User: My target is the yeast ubiquitin-like protein SMT3, and I have a 91-residue minibinder for it.

Target: MSDENTPKPENKSDTHINLKVSDGTSEVFFKIKRSTPLKRLMDAFCKRQGKDSSSLRFLFDGHRVNPEDTPEDLDMEESDVIEAHREQVGGYIEFSCASGC

Starting binder: QNVSDEEIKNFFKKQYKENKKDPKKIAKEIYQKFFGGYTSPKIQKSIYQNLLAFGIMILDEIENEEDEEKALEEQAEVAVDIIKILLKLAQ

Backbone model:
């Protein structure tokens, strides 16, 4: 059956994906394994700004990306874009800005 | 032309070993080596931000591996691809 084929082991180009993360003002490129948790990418994106990874939320195709998700889990394709947005503090009320609001 | 994959890998490994707890120094050295001829402040900022994010990520990736040297070799290959992407963006 495989008498004419080249060797079939998966190579690194099949195991890695290039992704872009954008927060509207910055675009950062990452190349990670399809099996790498996106937490790594999200942490790196936040740390370059001096922020903790909990300060931003990341969206792919309109859905929140969880730290344990991988590009494989989300069916990401080459050059896909992840959107970074400021994380909303749950349960926070705008009383602290009531004087201006 | 012969800023080859090997040259990028060797420079990256050197900078990692010399500056491995400081992603800002690693990013600065890579920037100066491969991107120091650019004069546009907007392009310079974009390239540096990418190199900084890359430096942070590789330190985390290598810290999570038992075989530091193998992990460094793998990340050196990623560095080649990232630097080539950034060179295309800068043009």
């Amino acid at each position: 059956m495989s008498d004419e084929n080249t060797p079939k082991p998966e190579n690194k180009s099949d195991t890695h994906i290039n992704l872009k993360v954008s927060d509207g003002t910055s675009e950062v490129f990452f190349k990670i394994k399809r099996s790498t948790p996106l937490k790594r990418l999200m942490d790196a994106f936040c740390k370059r700004q001096g922020k903790d990874s909990s300060s931003l939320r990341f969206l792919f195709d309109g859905h929140r990306v969880n730290p344990e998700d991988t590009p494989e889990d989300l069916d990401m394709e080459e050059s896909d874009v992840i959107e970074a947005h400021r994380e909303q503090v749950g349960g926070y009320i705008e009383f602290s800005c009531a004087s201006g609001c | 032309q012969n800023v080859s994959d090997e040259e990028i890998k060797n420079f990256f490994k050197k900078q990692y070993k010399e500056n491995k707890k400081d992603p800002k120094k690693i990013a600065k050295e890579i920037y100066q080596k491969f991107f120091g001829g650019y004069t546009s402040p907007k392009i310079q900022k974009s390239i540096y931000q990418n190199l900084l994010a890359f430096g942070i990520m590789i330190l985390d990736e290598i810290e999570n591996e038992e075989d530091e040297e193998k992990a460094l070799e793998e990340q050196a290959e990623v560095a080649v691809d990232i630097i080539k992407i950034l060179l295309k963006l800068a043009q």

What site does the binder cover?

Expert: It covers a strand and a neighboring helix of SMT3, where hydrophobic V28, F29, F30, I32 and A44 are bordered by basic K31, R40, K47 and R48. The binder's third helix supplies most of the contacts, and its fourth helix adds others along the strand. All structures and binding outcomes here are computed, and none has been checked by experiment.

User: What does S46F/F54N do to the starting binder?

Expert: It is predicted to improve binding. Neither original residue, both in the third helix, makes a lasting contact. Now F46 rests against target E27 and F29, while N54 hydrogen-bonds to the backbone of F29 and touches F30. Binder A53 also reaches target R48, and binder M57 reaches target L41. Either swap could be responsible, and both carry forward into the template, the best design so far.

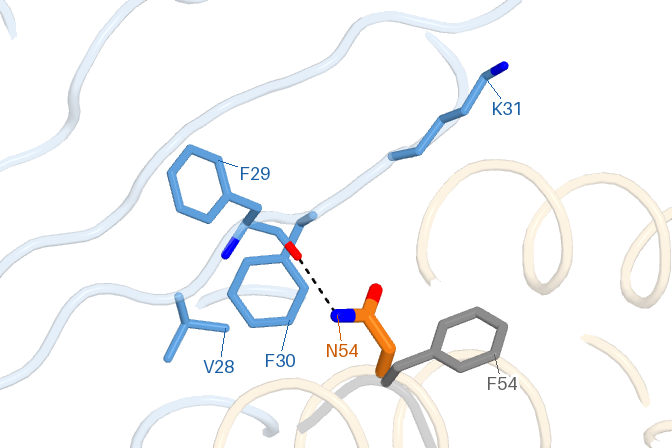
Binder swap F54N beside target V28, F29, F30 and K31, with the old side chain gray, the new one orange and target residues blue. Here and below, any dashes link polar atoms that lie close in one sampled model; the description keeps to bonds found in a majority of the models.

User: What about D60A/N64D on that template?

Expert: This mutant is far less likely to bind, by the model. Binder D60 forms a salt bridge with target R40, which binder N64 only grazes. The mutant cannot be placed reliably, so its contacts are unknown. Plausibly, alanine removes an important charge pair that an acid one turn away cannot replace.

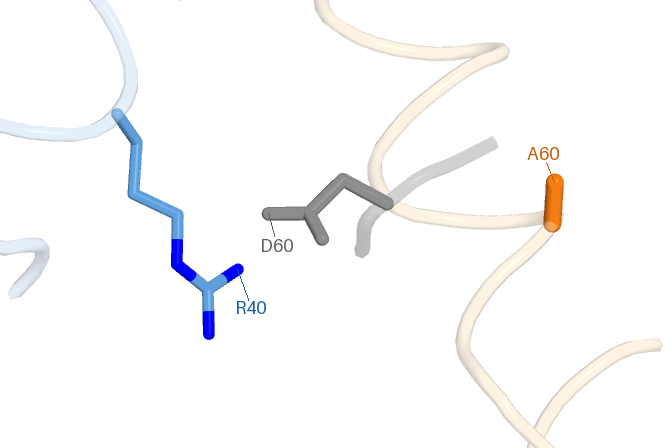
D60A near target R40, with the mutant laid onto the template's pose.

User: How does F46L/A53Q fare?

Expert: It is predicted to bind much more weakly, with no dependable bound arrangement. In the template, F46 lies on target E27 and F29, and A53 sits against target F30 and R48. Glutamine may be too long and polar for the space a methyl group occupies, though losing the aromatic ring could also matter.

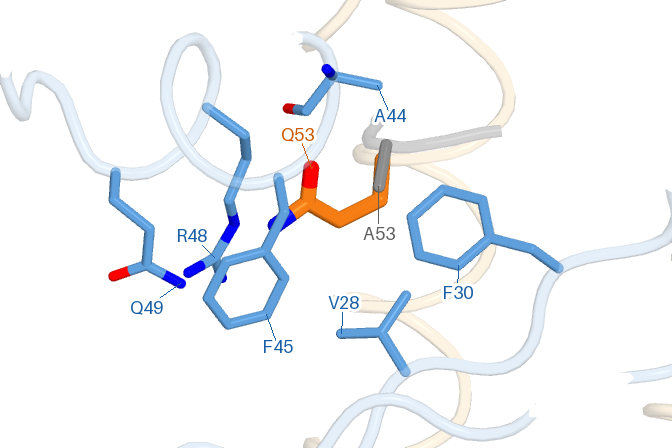
A53Q among target V28, F30, A44, F45, R48 and Q49.

User: And E61D/E74R?

Expert: The pair is predicted to impair binding severely. The shorter D61 keeps the salt bridge to target R40. In the fourth helix, R74 loses the faint contact E74 has with target K33, and binder V78 comes off target K31. Reversing a charge near these lysines may be unfavorable, but the contacts don't fully explain so large a drop.

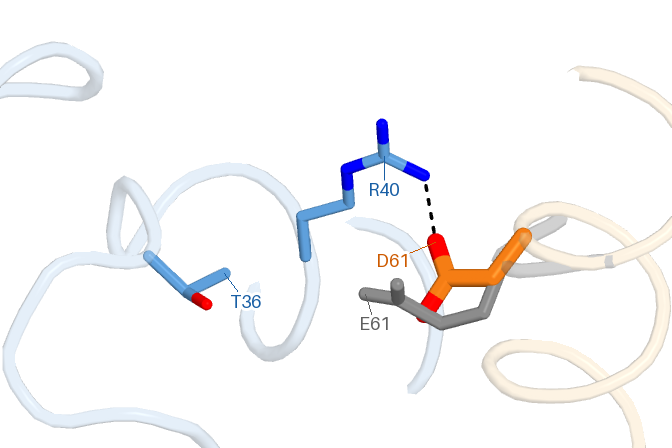
E61D beside target T36 and R40.

User: What happens with F46H/N54M?

Expert: Predicted binding is about unchanged, so the template stays. H46 keeps the contact with target E27 but not F29, and M54 gives up both the backbone hydrogen bond and target F30. Binder I85 gains target F29, while binder A53 loses target R48. The hydrogen bond from N54 therefore looks dispensable.

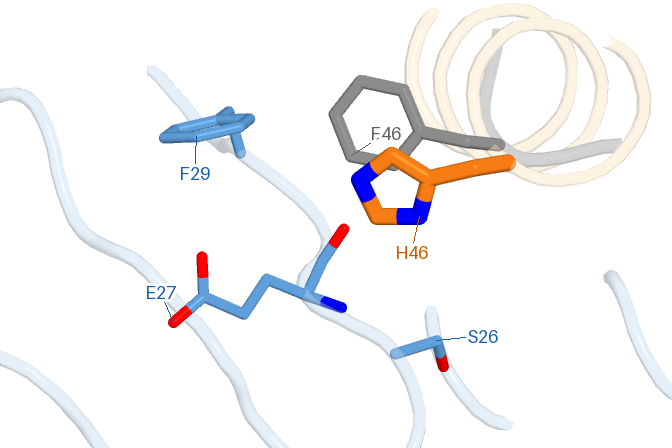
F46H beside target S26, E27 and F29.

User: What does E61M/L89K do?

Expert: This mutant is predicted to bind more tightly. Binder position 61 trades its salt bridge with target R40 for packing against T36 and R40, while K89, in the fourth helix, touches target F29 as leucine does. Arginine and lysine have long hydrocarbon stems, which may explain why both contacts work. Neither swap is tested alone, and both join S46F/F54N in the template.

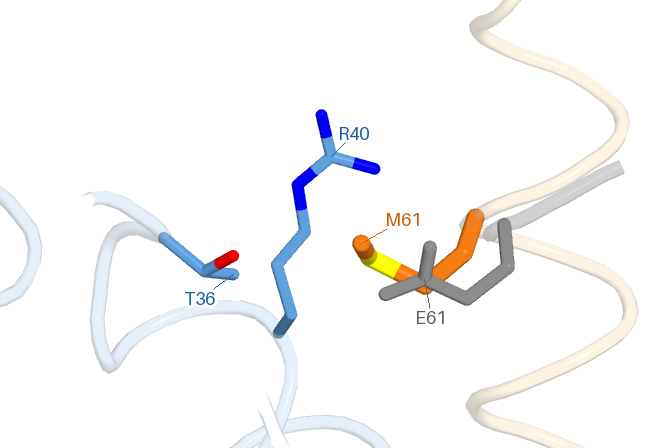
E61M beside target T36 and R40.

User: How about K45Y/M57F?

Expert: It is about as likely to bind as the template, by the model, and is not kept. F57 meets the same target residues as methionine: F30, I32, R40, L41 and A44. This largely hydrophobic pocket apparently accepts a ring. Y45 just brushes target S26, where K45 has no stable contact.

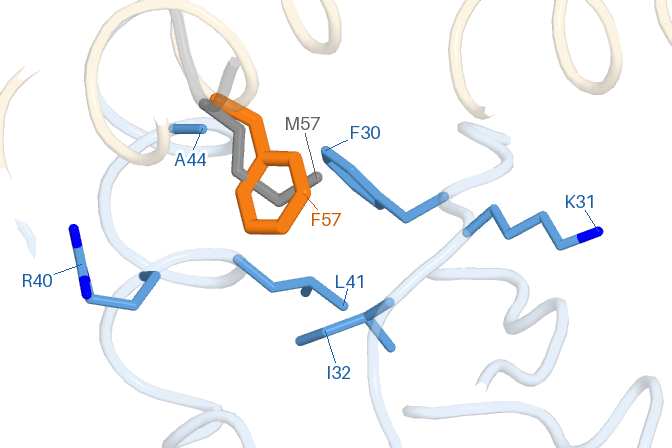
M57F among target F30, K31, I32, R40, L41 and A44.

User: And M57E/K89H?

Expert: Much weaker binding is predicted, and no trustworthy pose emerges. In the template, M57 fills that pocket and K89 leans on target F29. Burying a carboxylate among nonpolar side chains is costly, so M57E is the likelier cause, although K89H may contribute.

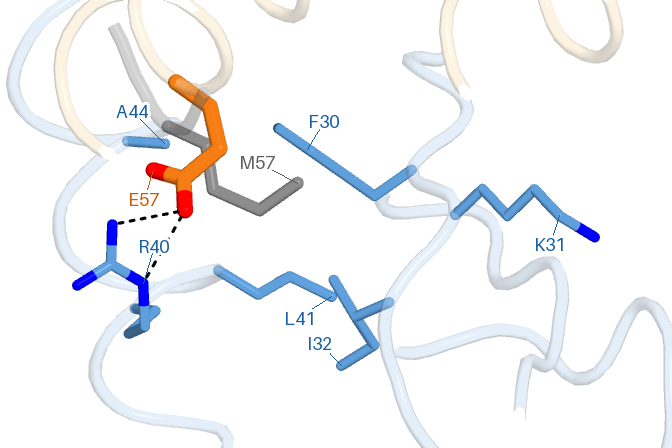
M57E among target F30, K31, I32, R40, L41 and A44.

User: What comes of Q49D/N64H?

Expert: Predicted binding stays level. D49 replaces glutamine's hydrogen bond to target R48 with a salt bridge, while H64 touches target R40 less than asparagine does. Binder K45 gains a hydrogen bond to target S26 but also sits close to the positive R48, which may offset the new charge pair.

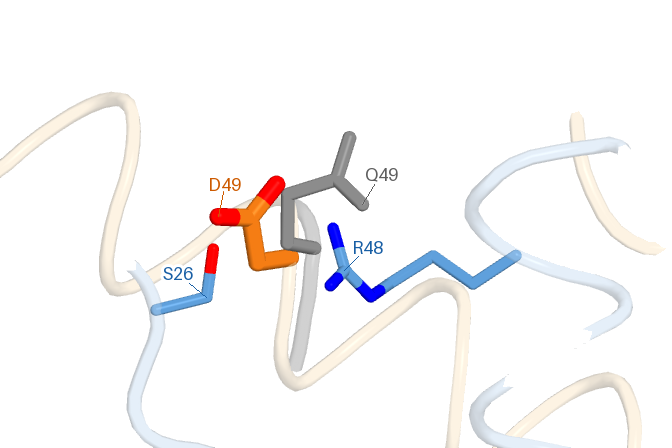
Q49D beside target S26 and R48.

User: What if the pair is Q49D/I58A?

Expert: Again, the model expects little change in binding. D49 forms the same salt bridge, and binder K45 again approaches target R48. Binder position 58 has no lasting target contact as either isoleucine or alanine. An acid at 49 shows no net benefit in either pairing, so the template keeps Q49.

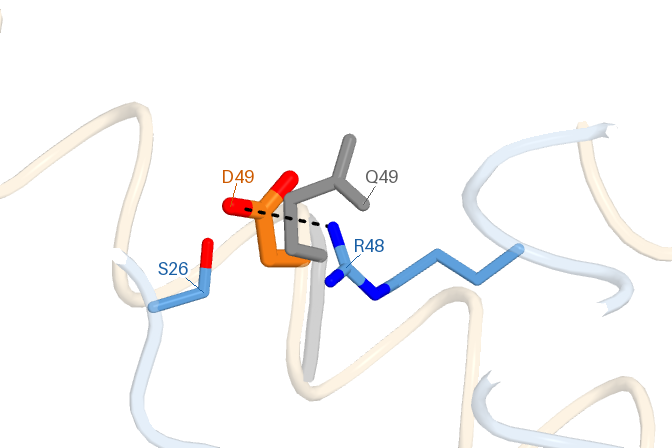
Q49D in this mutant, with target S26 and R48.

User: How does A53K/D81E do?

Expert: By the model, it is far less likely to bind, and its placement is uncertain. Template A53 nestles against target F30 and R48, and D81 pairs with target K31. Glutamate preserves that negative charge, whereas lysine brings bulk and a positive charge next to R48. Together with the A53Q mutant, this suggests that position 53 needs to stay small.

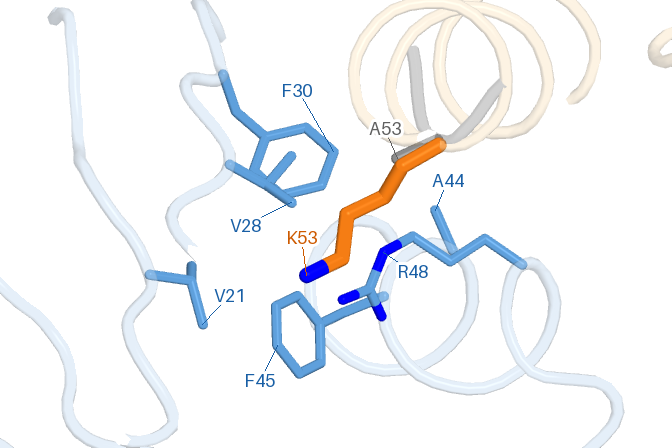
A53K laid onto the template's pose, among target V21, V28, F30, A44, F45 and R48.

User: What about L52K/M57R?

Expert: These swaps are predicted to impair binding greatly, leaving no credible complex. Binder L52 normally lies along target R48, and binder M57 occupies the pocket beside target R40. Each swap replaces a hydrophobic contact with a positive charge near an arginine, so repulsion and poor burial are both reasonable explanations.

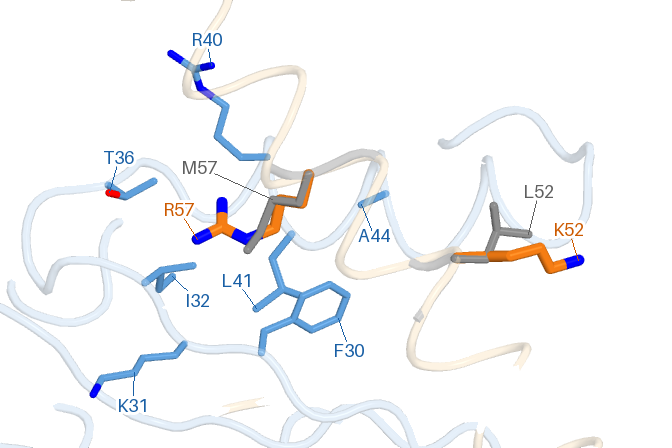
M57R and L52K laid onto the template's pose, with target F30, K31, I32, T36, R40, L41 and A44.

User: And N54W/E74Q?

Expert: The mutant is predicted to bind far more weakly. W54 loses asparagine's contacts with target F29 and F30. Q74 still skims target K33, which gains a salt bridge from binder E65. Since the N54M mutant tolerates losing the same contacts, tryptophan's bulk is a better suspect than the missing hydrogen bond. However, both mutants that remove binder E74 fare badly, so its charge may matter too.

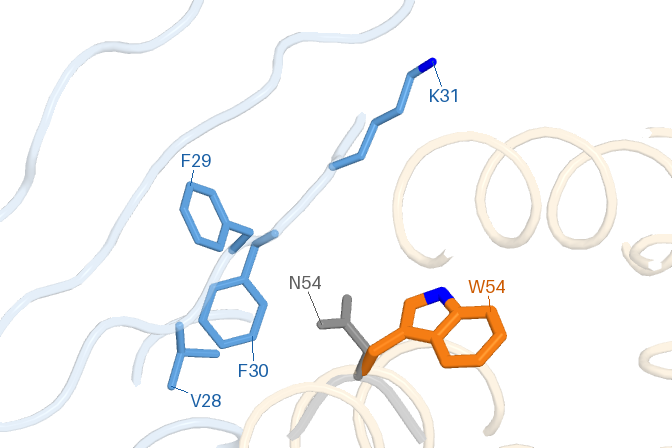
N54W beside target V28, F29, F30 and K31.

User: What is the effect of M57L/K89L?

Expert: It leaves predicted binding roughly where it is. L57 retains target F30 and R40 but no longer reaches I32, L41 or A44. L89 rests on target F29 as lysine does. A hydrophobic residue at 57 seems adequate even with less reach, though the template does not change.

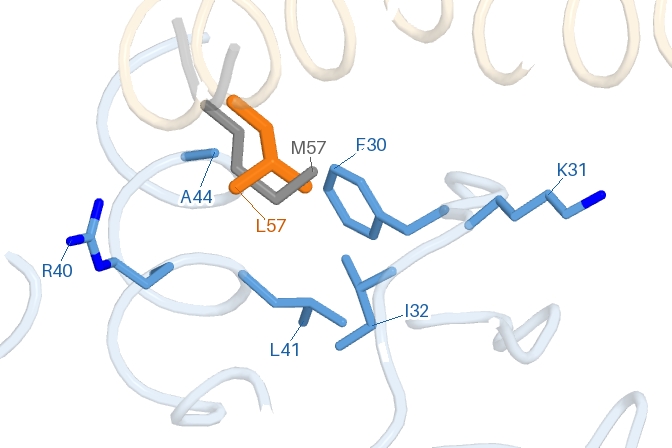
M57L among target F30, K31, I32, R40, L41 and A44.

User: And N50Q/K89L?

Expert: This one is predicted to bind more weakly. Like asparagine, Q50 hydrogen-bonds to the backbone of target E27 and F29 and touches V28. Yet L89 now only grazes F29, and binder I82 loses target F30. K89L is tolerated alongside M57L, which points toward N50Q: its extra methylene may nudge the binder away from the strand.

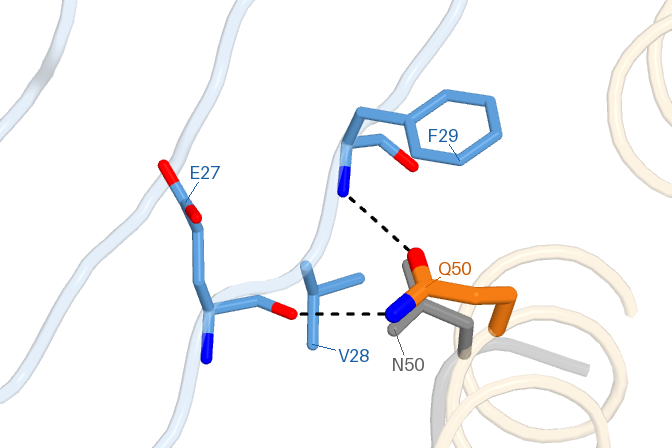
N50Q beside target E27, V28 and F29.

User: What does D5N/E77R do?

Expert: It makes no appreciable difference to predicted binding. Position 5, in the binder's first helix, has no persistent target contact either way. In the fourth helix, R77 loses only the marginal contact E77 has with target K12. Both positions appear peripheral.

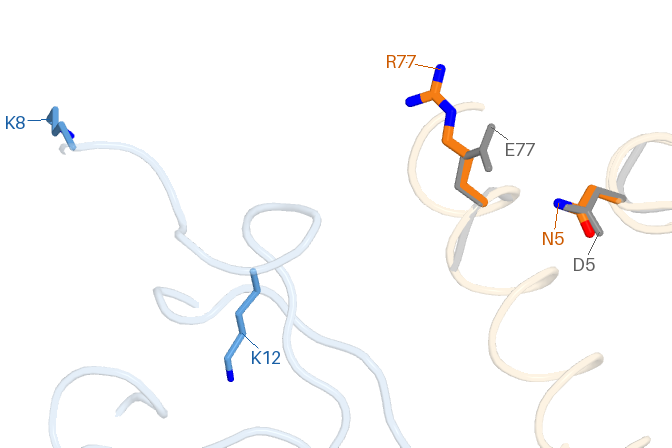
E77R and D5N, shown with target K8 and K12.

User: How does N50Y/L52I fare?

Expert: It is much less likely to bind, by the model, with no reliable pose to inspect. Tyrosine lacks the compact amide that binder N50 uses to grip the backbone of target E27 and F29, and its ring may crowd the strand. The branching of I52 could also disturb the contact leucine makes with target R48.

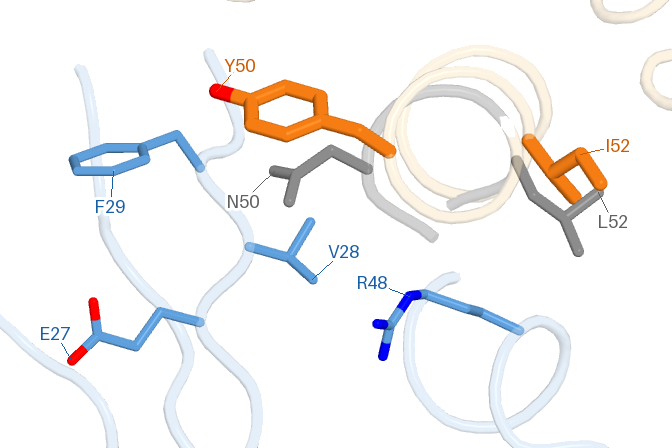
N50Y and L52I with target E27, V28, F29 and R48.

User: What about N64D/V78D?

Expert: Binding is predicted to be similar to the template's. Binder position 64 goes from packing against target R40 to a salt bridge with it. D78 settles against target K31, where valine only brushes H16 and K31, and binder I82 also gains K31. These additions bring no clear benefit, but tolerance of N64D here suggests that D60A drives the loss in D60A/N64D.

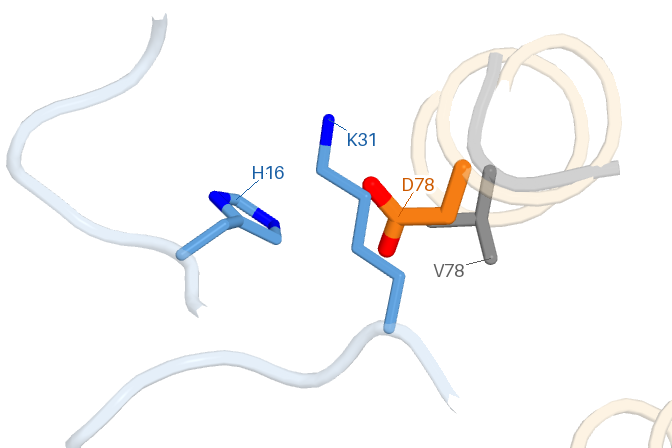
V78D beside target H16 and K31.

User: Which design comes out best, and what does this target want?

Expert: The best carries S46F/F54N/E61M/L89K. It has a confidently modelled interface and is predicted to bind more tightly than the starting binder.

Final binder: QNVSDEEIKNFFKKQYKENKKDPKKIAKEIYQKFFGGYTSPKIQKFIYQNLLANGIMILDMIENEEDEEKALEEQAEVAVDIIKILLKKAQ

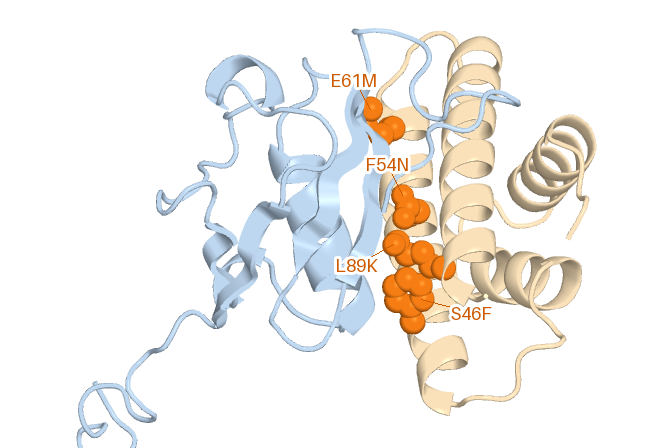
The final complex, with the target pale blue, the binder pale orange and side chains that differ from the start as orange spheres.

The predictions favor a third helix that combines hydrophobic packing with hydrogen bonds to the target's strand. Because swaps come in pairs, preferences at single positions are inferences. At the center, they favor a short amide at binder position 50 for the backbone of target E27 and F29, a small alanine at 53 against target F30, and a hydrophobic residue at 57, where methionine, phenylalanine and leucine all appear acceptable.

Around that center, the favored design meets the basic rim with both charge and packing. Binder D60 and D81 pair with target R40 and K31, respectively. Binder Q49, L52 and I56 lie against target R48, and binder M61 against target T36 and R40. Binder F46, N54 and K89 contact target F29, with some room for alternatives.

The predictions argue against enlarging binder positions 50 or 53, charging 57, placing a bulky aromatic at 54, or removing the acid at 60 and possibly 74. Extra salt bridges from 49 or 64 bring no clear gain in predicted binding.